User: The target is a HEAT repeat-containing protein from Lentzea.

Target sequence: MHRTEDRIALLRQALRSPDVWQVSAALAYVAEKLEPEHRAALVPDLVELCASPLWASDAREVLERI

Starting nanobody: QVQLVESGGGMVQPGGSLRLSCAASGFTFSIFPMSWVRRAPGKGPEWVSDIVGSRGKTWYADSVKGRFTISRDNAKNTLYLQMNSLKPEDTALYYCARILDFDGDRSEHWGQGTQVTVSS

Structure prediction before any mutation:
């Protein structure tokens, strides 16, 4: 079992990954599995991801949900 | 609640084509990785194909590469599998799946499957 701060750090790392699987899994996790009170910690990372041509629309959709 | 409903299966002769559809609801379809998985008679599940992201990066099992094409229409919340050059060994129950596994926190959602039968 990981503590919440460990999972948030792993999500930050995954959102910055060159591996499209890691980014996709992290986005989906933030949107539906991460507790609402912890989602704000990922906002800076999601905003940065909005600059990515590959992920911009996905990142914006996640931001709209949190 | 997550719902996945497959359709488009049927009987077809070897060399034929079918297009499977999966209607998704109850979640933000566009951001989730999606999969096709099949079960042949008497066998366990076999991964067929994955698609991730709104830009549609895809992967295929070696046994279907070049013959099958996975795609998604995010505006319609629908996943597709175009199957060409079908062979008898493609006979299986085909499932649409949403499988999320991050840091050991795994969830799986499956449809009921659609039957594809390839026989002469």
């Amino acid at each position: 079992m990981h503590r919440t701060e460990d999972r948030i750090a792993l999500l930050r790392q995954a959102l910055r990954s060159p591996d499209v699987w890691q980014v996709s899994a992290a986005l989906a996790y933030v949107a539906e599995k991460l507790e609402p009170e912890h989602r704000a910690a990922l906002v800076p990372d999601l905003v940065e991801l909005c600059a990515s041509p590959l992920w911009a629309s996905d990142a914006r959709e996640v931001l709209e949900r949190i | 609640q997550v719902q996945l409903v497959e359709s488009g299966g049927g009987m077809v002769q070897p060399g034929g084509s079918l297009r499977l559809s999966c209607a998704a609801s109850g979640f933000t379809f566009s951001i989730f990785p999606m999969s096709w998985v099949r079960r042949a008679p008497g066998k366990g599940p076999e991964w067929v194909s994955d698609i991730v992201g709104s830009r549609g990066k895809t992967w295929y099992a070696d046994s279907v590469k070049g013959r099958f094409t996975i795609s998604r229409d995010n505006a319609k919340n629908t996943l597709y599998l175009q199957m060409n050059s079908l062979k008898p060994e493609d006979t299986a129950l085909y499932y649409c799946a949403r499988i999320l596994d991050f840091d050991g926190d795994r969830s799986e959602h499956w449809g009921q499957g659609t039957q594809v039968t390839v026989s002469s």

All structures and binding effects here are computed and would need confirming by experiment.

What would you expect the binder substitutions Phe32 to Tyr, Pro33 to Arg and Asp103 to Phe to do to binding?

Model: They are predicted to weaken it. Originally, Phe32 rests on target Ala28 and Glu32, Pro33 meets target Trp21, and Asp103 pairs with target Arg7. The mutant cannot be placed reliably, so the cause is unclear. The starting design remains the current lead.

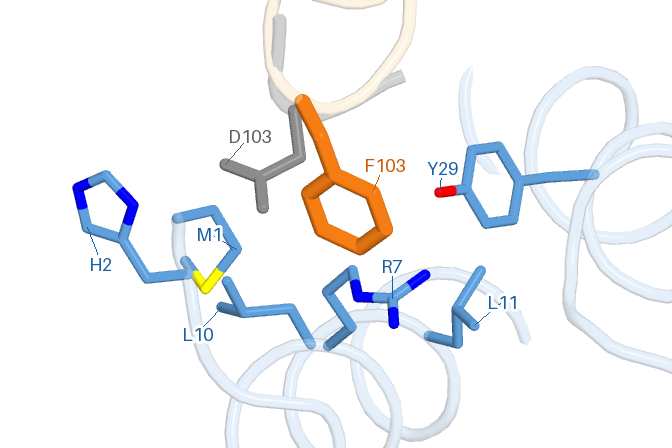
Binder Asp103 to Phe near target Arg7, Leu10 and Tyr29, with the old side chain gray, the new one orange and target residues blue. Throughout, dashed lines are the polar contacts of just the one model drawn; the text goes by what most predictions agree on, which may be fewer bonds.

User: After Asp103 to Leu alone, does binding go down?

Model: No, predicted binding rises greatly. This CDR3 residue gives up its salt bridge but now nestles among target Arg7, Leu10, Leu11 and Tyr29. That largely nonpolar patch probably suits a hydrocarbon better than a carboxylate, which is costly to bury. This becomes the current lead.

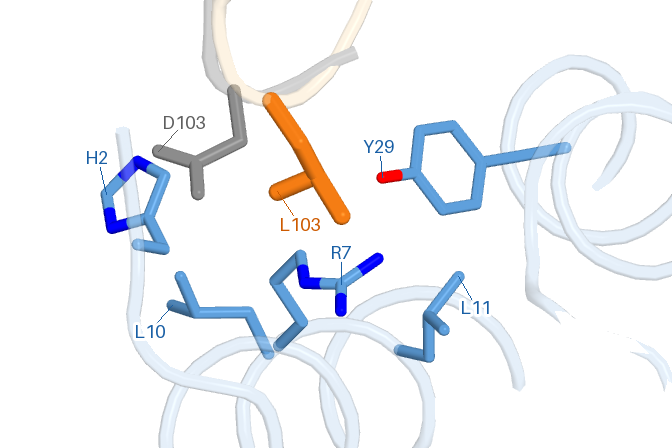
Binder Asp103 to Leu near target Arg7, Leu10, Leu11 and Tyr29.

User: Is the Pro33 to Arg mutant predicted to bind more strongly?

Model: Yes, it is predicted to, and it becomes the current lead. Either CDR1 residue touches target Trp21, so the direct contact explains little. Nearby, binder Val52 gains target Trp55 and binder Lys57 regains target Val20, suggesting a small shift in fit.

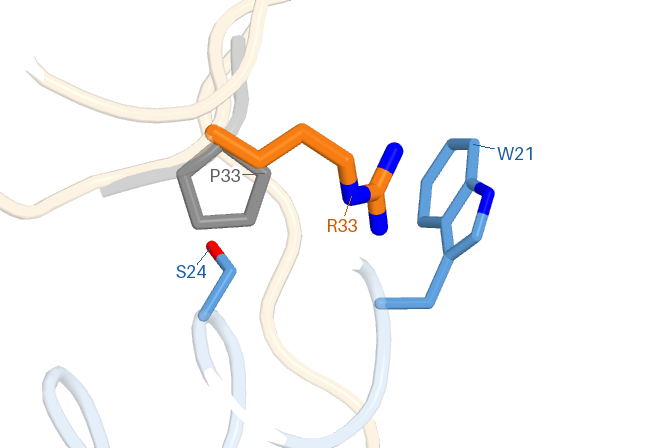
Binder Pro33 to Arg near target Trp21 and Ser24.

User: What should Gly53 to Val do?

Model: It is expected to weaken binding greatly. This CDR2 glycine only grazes target Trp55 and Asp58. Valine presses against target Leu54 and Trp55, but contacts shift at binder Thr28, Ile31 and Val52, suggesting there is little room for a side chain.

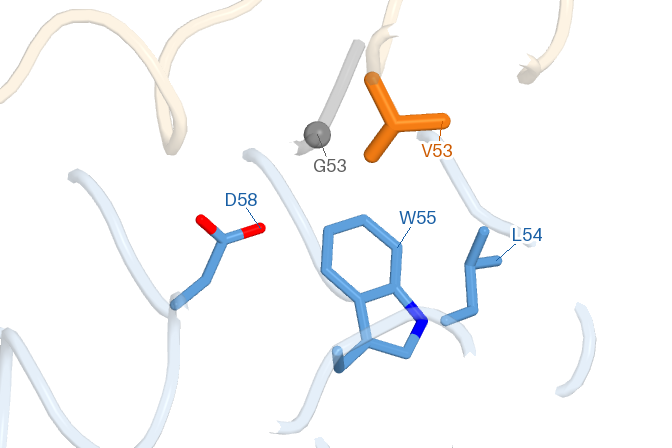
Binder Gly53 to Val near target Leu54, Trp55 and Asp58.

User: Does binding drop after Leu103 to Phe?

Model: Yes, predicted binding drops. The ring keeps leucine's partners and adds target His2, while binder Asp105 moves from target Tyr29 to Lys33. Despite that extra reach, a flat, bulky ring may fit the patch less well.

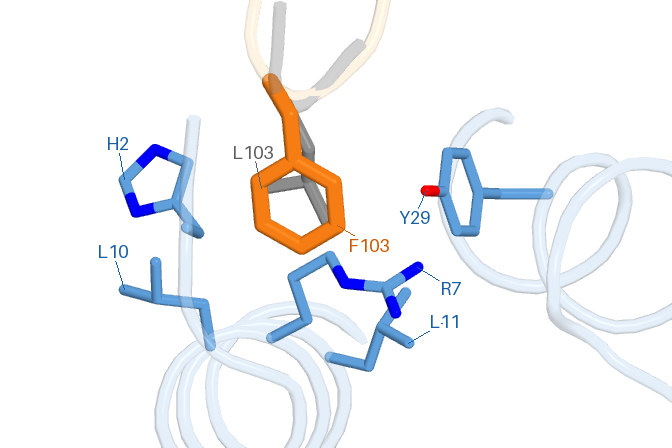
Binder Leu103 to Phe near target His2, Arg7, Leu11 and Tyr29.

User: Do Phe32 to Tyr, Gly53 to Asp and Ser54 to Arg together give stronger binding?

Model: No, predicted binding is far weaker, with no dependable placement on the target. In the current lead, Ser54 hydrogen-bonds to target Ser57 and Asp58. Losing its hydroxyl could hurt, as could putting an acid near that aspartate, but neither effect is isolated.

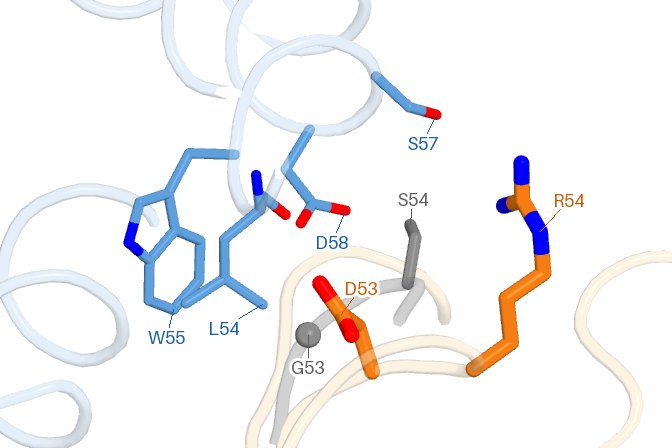
Binder Ser54 to Arg and Gly53 to Asp near target Ser57 and Asp58.

User: What would you expect from Arg33 to Gln, Arg55 to Leu and Lys57 to Ile?

Model: Stronger predicted binding, making this the current lead. Gln33 keeps the contact with target Trp21. In CDR2, Leu55 stays against target Leu54, and Ile57 spans target Val20 and Leu54, where lysine reached only Val20. Nonpolar side chains plausibly suit this surface, though no one substitution can take the credit.

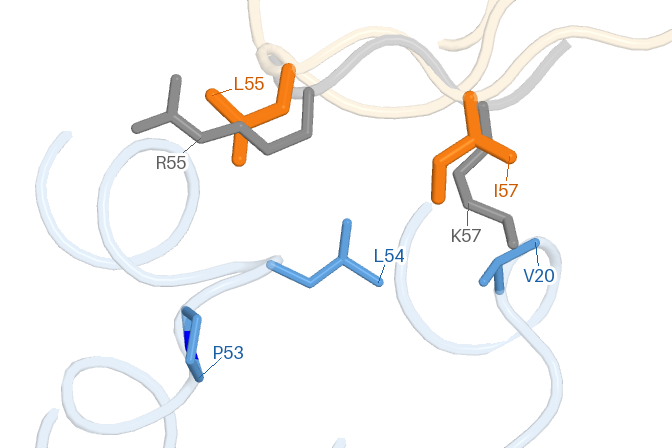
Binder Arg55 to Leu and Lys57 to Ile near target Val20 and Leu54.

User: After Ile57 to Leu, does binding fall?

Model: No, it is predicted to stay level. Leucine covers the same target Val20 and Leu54, although binder Val52 loses touch with Val20. The branching seems to matter little, and the current lead keeps Ile57.

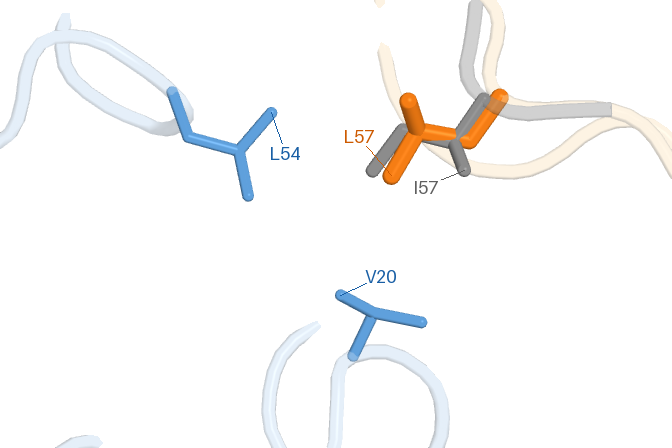
Binder Ile57 to Leu near target Val20 and Leu54.

User: Is Asp105 to Glu predicted to tighten binding?

Model: No, the prediction is comparable, so Asp105 stays. The longer CDR3 acid trades a salt bridge with target Lys33 for a hydrogen bond and packing with target Tyr29, apparently an even exchange.

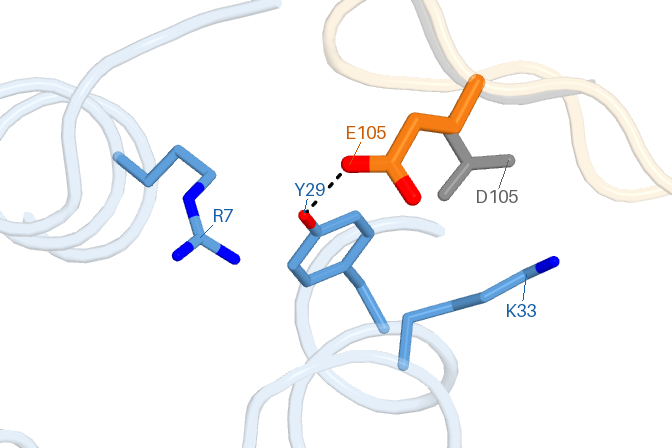
Binder Asp105 to Glu near target Tyr29 and Lys33.

User: What would Leu103 to Thr do?

Model: It is predicted to weaken binding sharply. Leucine lies against target Arg7, Leu10, Leu11 and Tyr29, whereas threonine merely brushes Leu10. It is probably too short and polar to cover the patch.

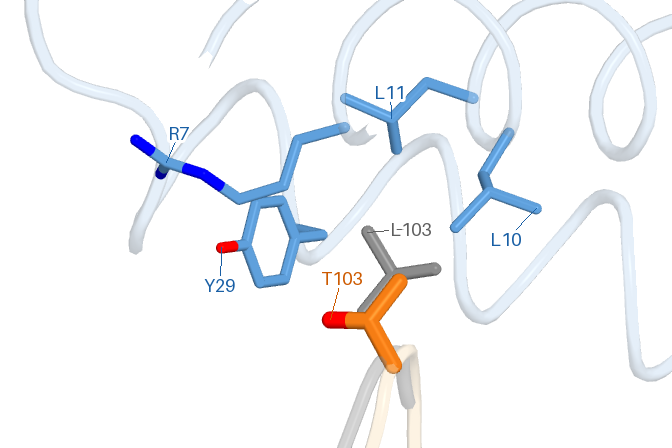
Binder Leu103 to Thr near target Arg7, Leu10, Leu11 and Tyr29.

User: Does Arg98 to Ser lower binding?

Model: Yes, computed binding goes down. This CDR3 arginine forms a salt bridge with target Glu32, while serine makes no lasting contact. Binder Thr28 picks up hydrogen bonds to that glutamate, but they seem not to replace the charge pair.

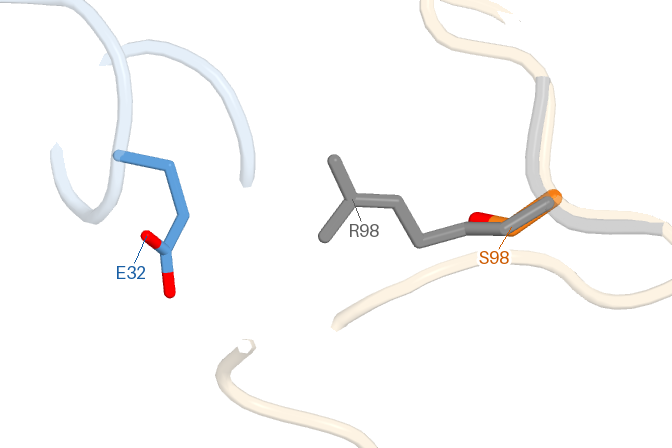
Binder Arg98 to Ser near target Glu32.

User: Does a mutant with Ser54 to Arg, Arg98 to Tyr and Leu103 to Thr bind more strongly?

Model: No, it is predicted to bind far more weakly, and its position is uncertain. It replaces the side chains serving target Asp58, Glu32 and the Leu10 patch. Thr103 was already costly alone, and the others' share is unknown.

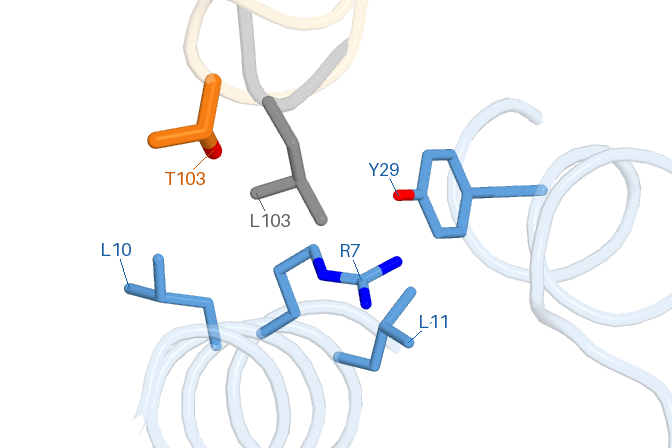
Binder Leu103 to Thr beside target Arg7, Leu10, Leu11 and Tyr29.

User: What do you expect of Phe32 to Leu?

Model: Much weaker predicted binding. Leucine keeps target Ala28 but leaves Glu32 for Leu27 and Asp58, while binder Thr28 and Ile31 both lose target Glu61. The phenyl ring may help hold CDR1 in place across the helices.

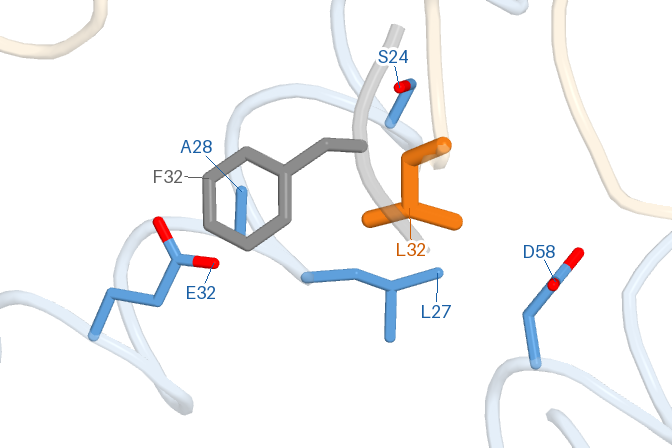
Binder Phe32 to Leu near target Leu27, Ala28, Glu32 and Asp58.

User: After Gly53 to Trp, Phe102 to Tyr and Ser107 to Thr, does binding decline?

Model: Yes, predicted binding falls steeply, and no trustworthy complex emerges. In the current lead, Phe102 sits among target Leu11, Ala14, Ala25, Ala26 and Tyr29, and Ser107 hydrogen-bonds to target Lys33. A hydroxyl in that nonpolar pocket or bulk at binder position 53 could be responsible.

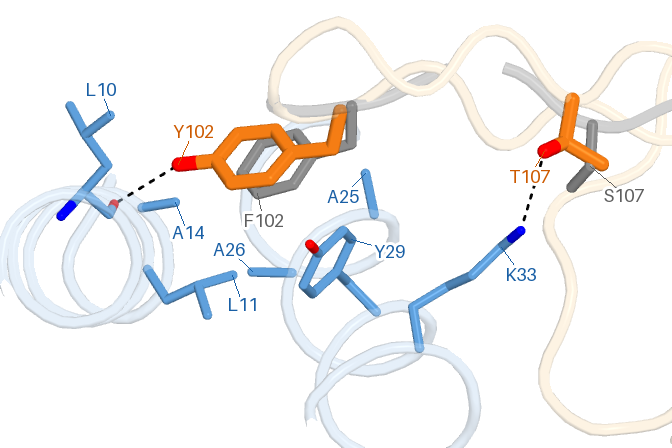
Binder Phe102 to Tyr and Ser107 to Thr near target Leu11, Ala25, Tyr29 and Lys33.

User: Is Ile57 to Tyr predicted to strengthen binding?

Model: No, it is predicted to weaken it. Tyrosine retains target Val20 but loses target Leu54, suggesting that an aliphatic side chain bridges the pair better than a ring.

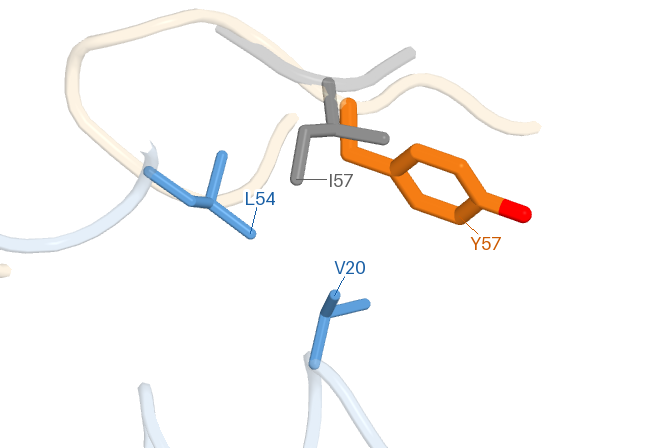
Binder Ile57 to Tyr near target Val20 and Leu54.

User: What should Thr28 to Tyr, Phe32 to Leu and Asp105 to Tyr do?

Model: They are expected to weaken binding greatly. In CDR1, Tyr28 lacks threonine's hydrogen bond to target Arg65. Tyr105 swaps the salt bridge with target Lys33 for a hydrogen bond to target Glu32. Leu32 was very damaging alone, so the tyrosines are hard to judge.

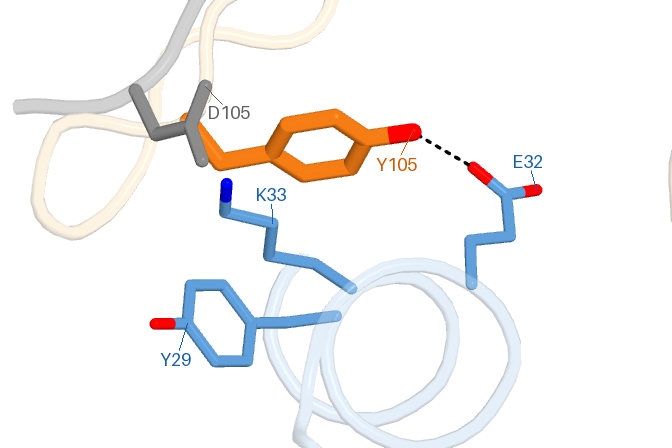
Binder Asp105 to Tyr near target Tyr29, Glu32 and Lys33.

User: Does binding go down with Thr28 to Leu, Gly53 to Asp and Asp105 to Ser?

Model: Yes, the predicted loss is large, with no reliable binding geometry. Leucine cannot keep the side-chain hydrogen bond to target Arg65, serine cannot form a salt bridge with target Lys33, and binder Asp53 might repel target Asp58. Any could contribute.

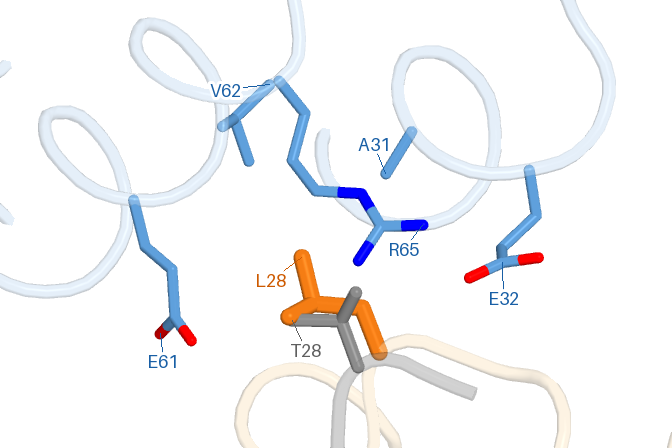
Binder Thr28 to Leu near target Glu61 and Arg65.

User: Does the Gly53 to Tyr mutant bind more tightly?

Model: No, modelled binding is far weaker. The ring hardly engages the target, while binder Ser54 loses its backbone hydrogen bond to target Asp58 and binder Ile57 leaves target Leu54. As with valine, added bulk seems to disturb the neighbours.

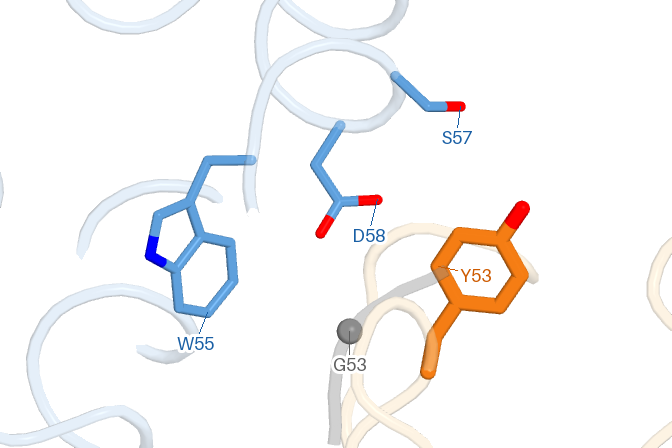
Binder Gly53 to Tyr near target Trp55, Ser57 and Asp58.

User: What, if anything, would Ser107 to Asp do?

Model: Probably nothing, by the prediction. A salt bridge replaces this CDR3 residue's hydrogen bond to target Lys33, but binder Asp105 surrenders its own bridge and turns to target Tyr29. The charge pair seems simply to change hands, and Ser107 stays.

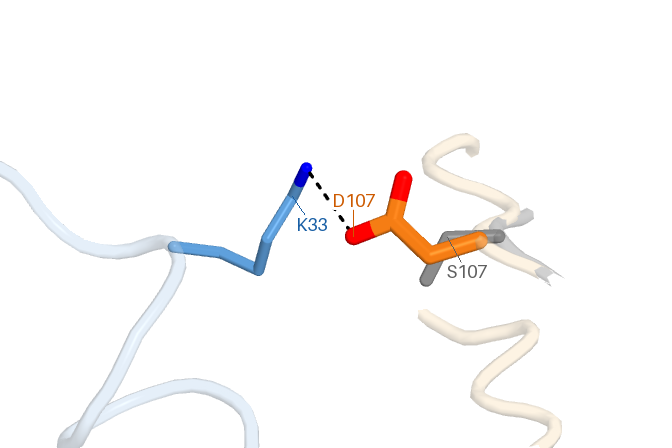
Binder Ser107 to Asp near target Lys33.

User: Which design is best overall?

Model: The current lead, predicted to bind far better than the start, from which it differs by Pro33 to Gln, Arg55 to Leu, Lys57 to Ile and Asp103 to Leu.

Its sequence: QVQLVESGGGMVQPGGSLRLSCAASGFTFSIFQMSWVRRAPGKGPEWVSDIVGSLGITWYADSVKGRFTISRDNAKNTLYLQMNSLKPEDTALYYCARILDFLGDRSEHWGQGTQVTVSS

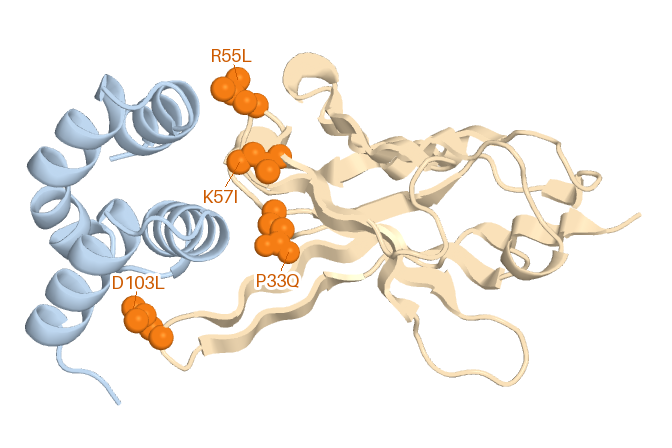
The final complex, with the target pale blue, the binder pale orange and side chains that differ from the start as orange spheres.

User: What does this target want from a binder?

Model: The predictions favor nonpolar coverage of two patches. The clearest gain is leucine at binder position 103, against target Leu10, Leu11 and Tyr29, alongside binder Phe102. Aspartate, threonine and phenylalanine all do worse there. At target Val20 and Leu54, they favor isoleucine or leucine over tyrosine at binder position 57. Binder Leu55 and Gln33 are supported only as part of a group.

They also favor keeping binder Phe32 against target Ala28, binder Arg98 paired with target Glu32, and glycine at binder position 53, where every mutant with a side chain fares far worse. Binder Thr28 and Ser54 supply hydrogen bonds, though neither is varied alone, while positions 105 and 107 tolerate the acidic substitutions tried. Above all, the predictions argue against adding bulk at binder position 53, shrinking Phe32 or putting a short polar residue at 103.